User: Which surface does my antibody Fv cover on this quercetin dioxygenase-like cupin family protein from Methylococcales?

Target: MLKIPTTGLITAALSTLFLAGPHTVFAEPKTGFNRTVLLEKKLELPSPSIDTKMIRVEFPPAFKTPWHTHEGPGPRYVVKGTLKVVEGGKTNTYSAGQVFWETGDLMSVENIGDNVAELIIFELAPTK

Starting Fv: VH: EVQLVESGGGLVKPGGSLRLSCAASGFTSRNFHEHWVRQTPEKRLEWVATIRVIDGKKYFPDSVKGRFTISRDNAKNSLYLQMNSLRAEDTAVYYCARIKFSGWDVPPDLEVVWGQGTTVTVSS VL: DIVMTQTPLSLSVTPGQPASISCKSSQRLAENDDDSPLNWYLQKPGQSPQLLIYYASNRASGVPDRFSGSGSGTDFTLKISRVEAEDVGVYYCMQIFKSPYTFGGGTKVEIK

Advisor: Mostly loops, including target K64 to P73, the area around G89, T103 to L106, and the C-terminal tail. Numbering runs sequentially along each chain, without an antibody scheme. All structures and outcomes here come from comparing computed models, not from measurements.

User: With F to R at position 101 and W to N at position 104 in VH, is binding tighter or looser?

Advisor: Far looser than the starting baseline, by prediction. VH F101 rests on target T69 and L106, and VH W104 on target T65 and H68. The candidate cannot be placed reliably. Losing aromatic packing probably hurts, though the two edits cannot be separated.

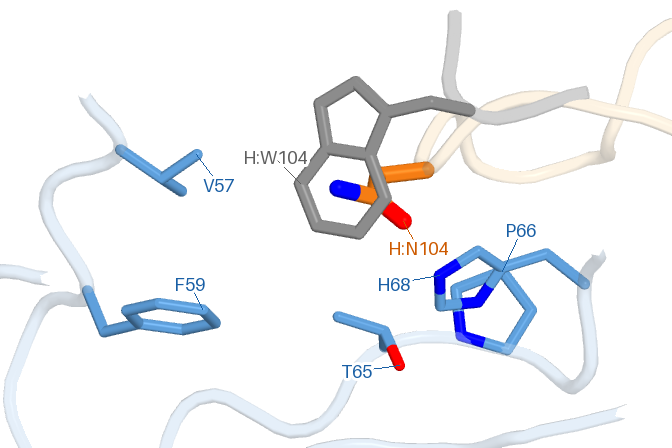
VH W to N at position 104 near target T65, P66 and H68, with the old side chain gray, the new orange and target residues blue. Each close-up shows one of several predicted models, with close polar atoms joined by dashes; the text goes by what most predictions agree on, which may be fewer bonds.

User: Is Y to T at position 55 in VL worth synthesizing for tighter binding?

Advisor: Probably not; predicted binding is about the same, so the baseline stays. Tyrosine lies against target W67, which the shorter threonine only grazes. VH F101 picks up contact with that tryptophan, possibly compensating.

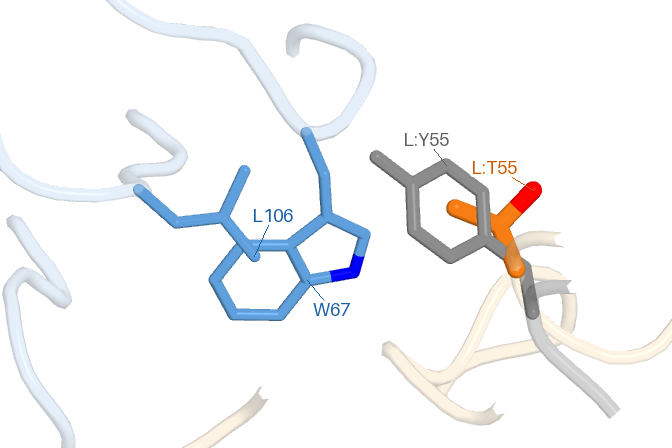
VL Y to T at position 55, with target W67 and L106.

User: What happens to affinity with P to I at position 37 in VL?

Advisor: Predicted affinity falls. Proline sits against target W67, while the isoleucine candidate has no dependable pose. Proline's rigid ring may help shape this binder loop.

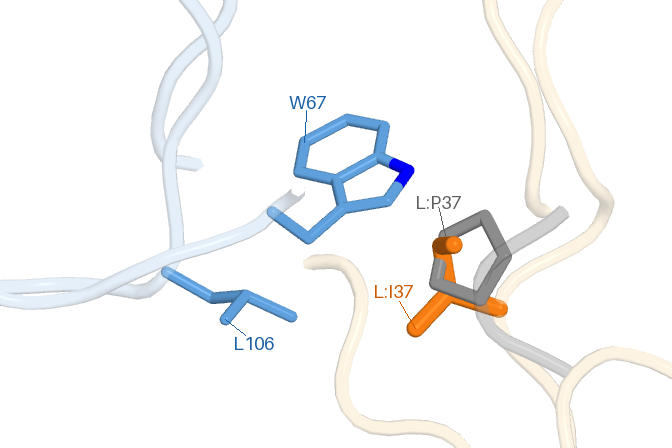
VL P to I at position 37, with target W67 and L106.

User: Does D to F at position 35 in VL improve, impair or maintain binding?

Advisor: It is expected to impair binding severely. The aspartate's backbone hydrogen-bonds to target W67. Phenylalanine could in principle do likewise, but this candidate's placement is too uncertain for contacts to explain the loss.

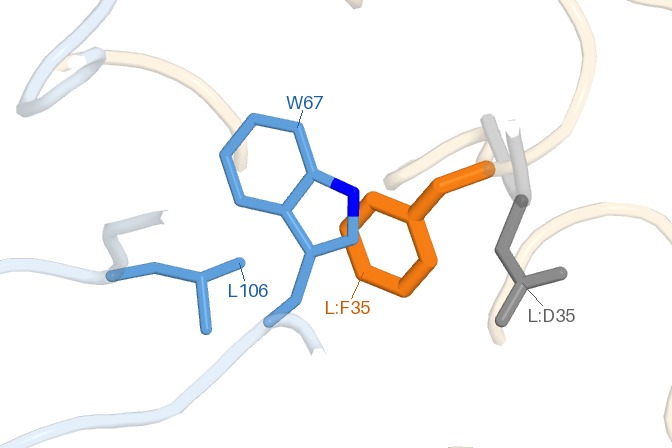
VL D to F at position 35, beside target W67 and L106.

User: F to M at position 97 in VL: keep or toss?

Advisor: Keep; modelled binding improves, making this the baseline. Phenylalanine touches target W67, V86 and G89, with a backbone hydrogen bond to G89. Methionine retains only the G89 packing, while VH gains contacts with target T69, E71 and G104. A flexible side chain may let the Fv settle better, even though VL E31 loses its links to target K84 and T91.

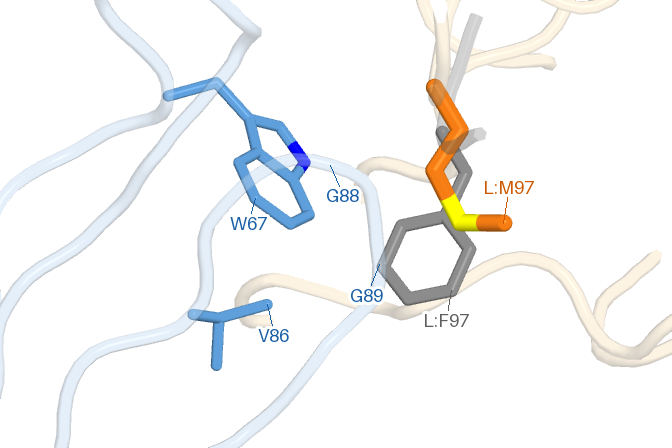
VL F to M at position 97, with target W67, V86 and G89.

User: Tighter or looser with I to V at position 54 in VH and N to V at position 32 in VL?

Advisor: Tighter, by prediction, and both edits enter the baseline. VH V54 keeps target P73, gives up E71, G72 and G104, and reaches P126. VL V32 loses asparagine's hydrogen bond to the target T65 backbone, but keeps K64, P66 and W67 and adds S108. Compact nonpolar side chains plausibly suit these proline-containing patches, though neither edit can be credited alone.

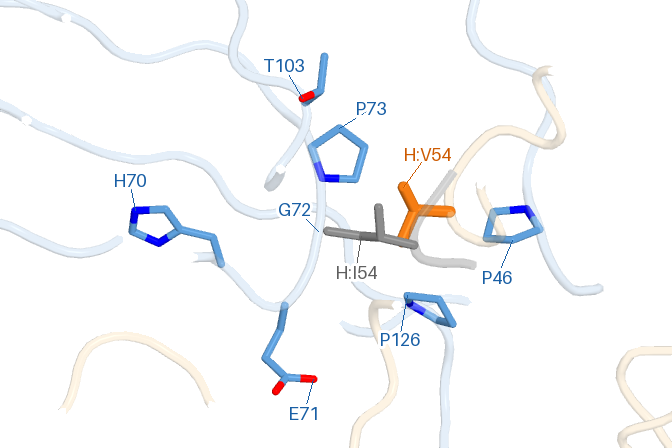
VH I to V at position 54, with target E71, G72, P73 and P126.

User: Is M to T at position 97 in VL worth making?

Advisor: No, it is predicted to bind worse. Methionine's packing against target G89 gives way to a backbone hydrogen bond. Phenylalanine makes that bond too, so it seems a poor guide to what works here.

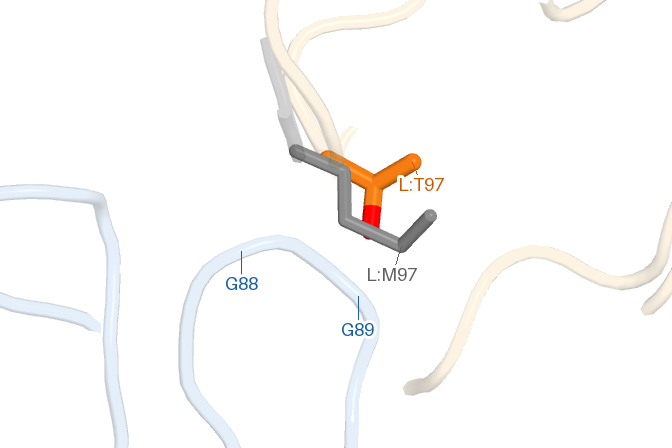
VL M to T at position 97, with target G88 and G89.

User: How does affinity respond to V to M at position 32 in VL?

Advisor: Computed affinity drops. Methionine still meets target K64, P66 and W67 but misses S108, and packing elsewhere against target W67, L106 and P126 is lost. The longer chain may shift the Fv.

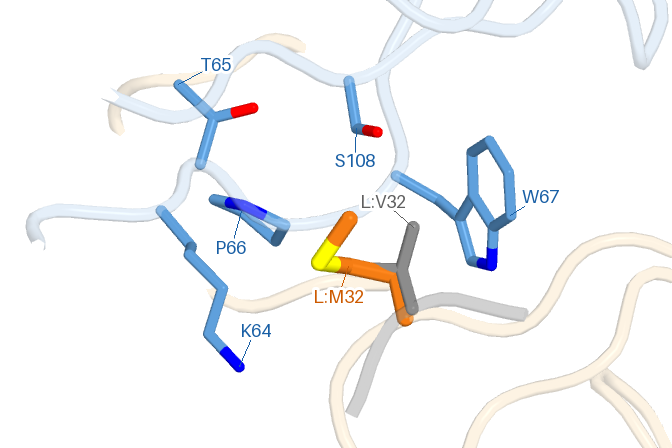
VL V to M at position 32, with target K64, P66, W67 and S108.

User: What is your estimate for E to D at position 111 in VH?

Advisor: Binding is predicted to improve, and this candidate becomes the baseline. Neither residue holds a consistent contact with the target, so contacts do not explain the gain. The shorter acid might influence the shape of CDR-H3.

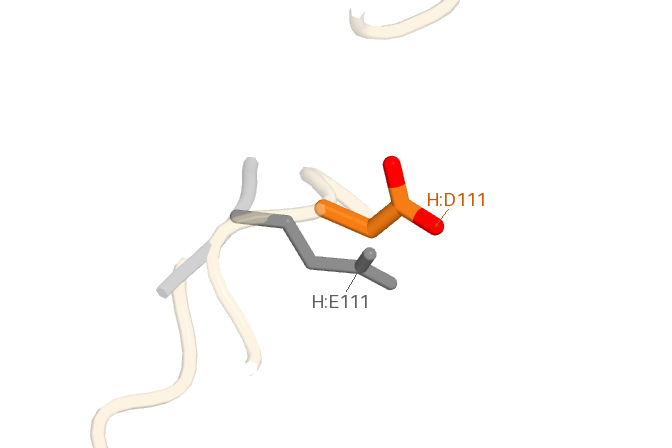
VH E to D at position 111, with no target residue near enough to draw.

User: Keep or toss R to H at position 30 in VH with V to T at position 32 in VL?

Advisor: Toss; modelled binding is much worse. VH R30 forms salt bridges with target D51 and E71 and hydrogen-bonds to the P126 backbone, whereas histidine just leans on P126 and K128. VL T32 gives up valine's packing and merely brushes target K64. Either loss could matter.

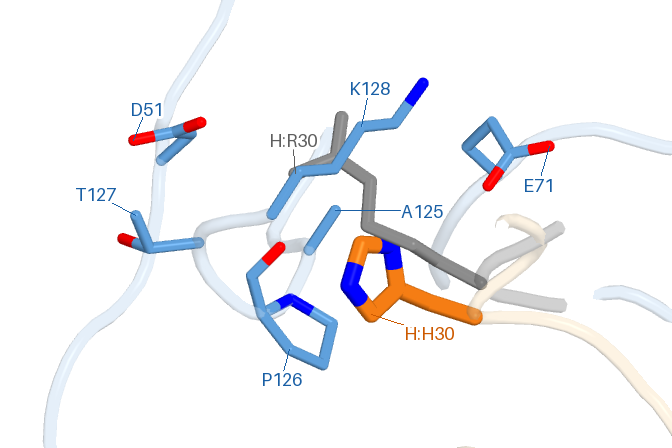
VH R to H at position 30, with target D51, E71, P126 and K128.

User: Any penalty from V to D at position 32 and S to N at position 99, both in VL?

Advisor: Yes, a large predicted one. Aspartate trades valine's packing for a salt bridge with target K64. Serine's hydrogen bond to target D105 becomes a glancing contact with asparagine. The new charge pair apparently cannot offset these losses.

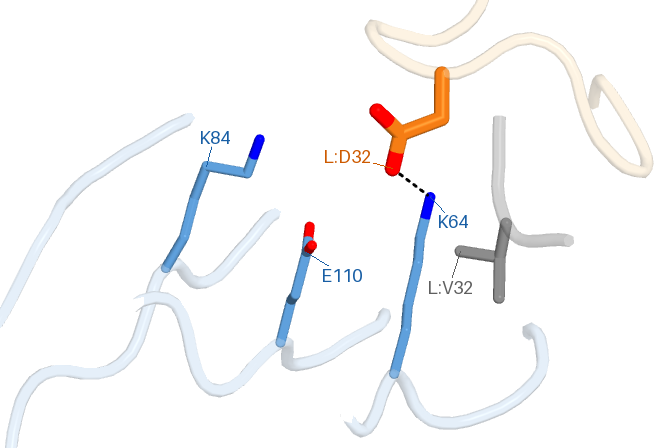
VL V to D at position 32 near target K64, K84 and E110, with the old binder overlaid on the new pose.

User: Is binding tighter or looser with only V to D at position 32 in VL?

Advisor: Far looser than the baseline, the prediction says. Aspartate finds no stable partner in place of valine's target patch, and VL A30 comes off target W67. This edit suffices for a large loss, probably because a carboxylate prefers water to nonpolar packing.

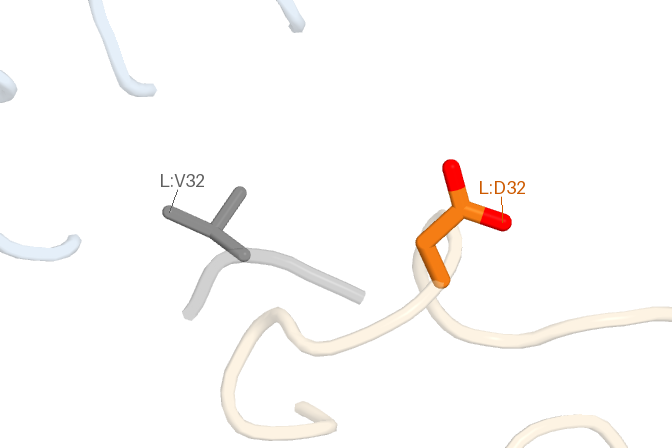
VL V to D at position 32, with the old binder overlaid on the new pose and no target residue near enough to draw.

User: Would H to W at position 33 in VH merit synthesis?

Advisor: No, expected binding is weaker. Histidine hardly reaches target D105 in the baseline, while tryptophan presses against G104 and D105. The added contact does not explain the decline, although bulk beside a charged group could be costly.

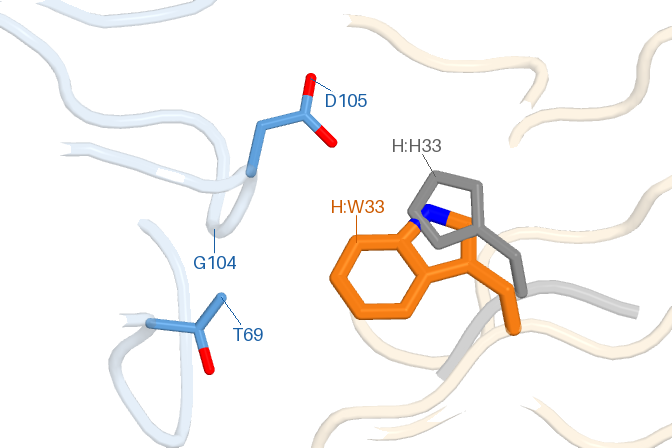
VH H to W at position 33, with target T69, G104 and D105.

User: Where does affinity go with A to F at position 30 and D to I at position 35 in VL?

Advisor: Down, by prediction. Alanine touches target W67, whereas phenylalanine lies against V86, G89 and K90. Isoleucine preserves the backbone hydrogen bond to target W67 and adds packing there. These contacts reveal no clear cause, and neither edit is isolated.

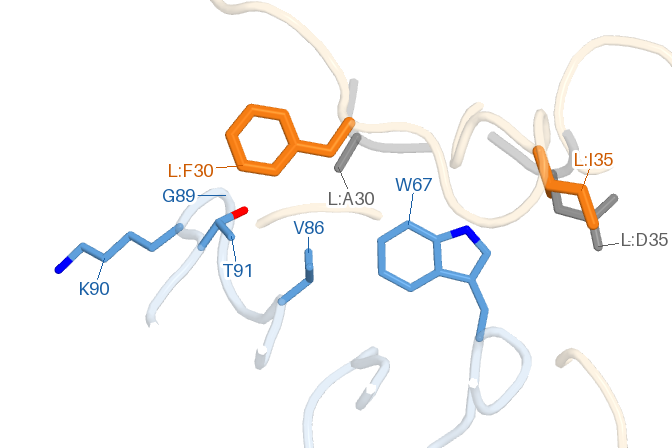
VL A to F at position 30 and D to I at position 35, with target W67, V86, G89 and K90.

User: Does S to N at position 99 in VL, by itself, improve, impair or maintain binding?

Advisor: It is predicted to impair it. Both residues hydrogen-bond to target D105 here, leaving the difference unexplained. The smaller serine may simply fit more easily.

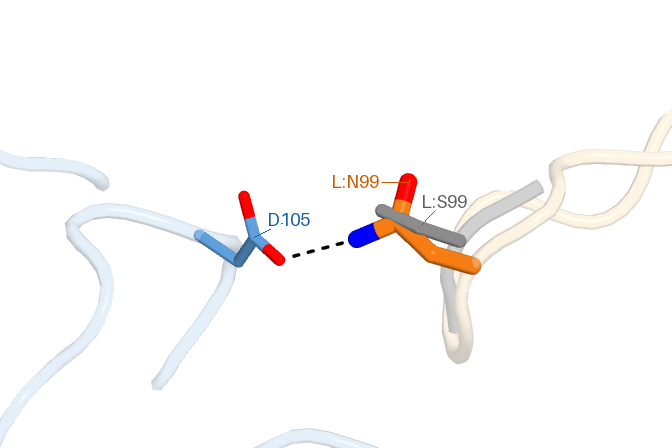
VL S to N at position 99, with target D105.

User: Which design comes out best overall?

Advisor: The baseline carrying I to V at position 54 and E to D at position 111 in VH, plus N to V at position 32 and F to M at position 97 in VL. Its predicted binding is far better than the start's, with a confidently modelled interface.

Its sequence: VH: EVQLVESGGGLVKPGGSLRLSCAASGFTSRNFHEHWVRQTPEKRLEWVATIRVVDGKKYFPDSVKGRFTISRDNAKNSLYLQMNSLRAEDTAVYYCARIKFSGWDVPPDLDVVWGQGTTVTVSS VL: DIVMTQTPLSLSVTPGQPASISCKSSQRLAEVDDDSPLNWYLQKPGQSPQLLIYYASNRASGVPDRFSGSGSGTDFTLKISRVEAEDVGVYYCMQIMKSPYTFGGGTKVEIK

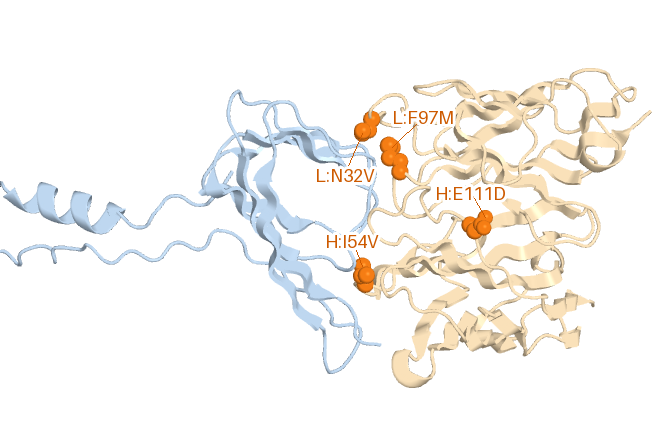
The whole final complex, with the target pale blue, the binder pale orange and side chains that differ from the start as orange spheres.

User: What does this target want from a binder?

Advisor: The predictions favor a compact nonpolar residue at VL 32 against target K64, P66, W67 and S108, proline at VL 37 beside target W67, and methionine at VL 97 over target G89. They prefer serine at VL 99, which joins VH R52 in engaging target D105, and aspartate at VH 111 for reasons the contacts leave open.

On evidence from paired edits only, they also favor arginine at VH 30 for target D51 and E71, valine at VH 54, and aromatics at VH 101 and 104.

They argue against aspartate or a longer chain at VL 32, tryptophan at VH 33 and phenylalanine at VL 35. Added contacts or hydrogen bonds alone do not reliably improve predicted binding.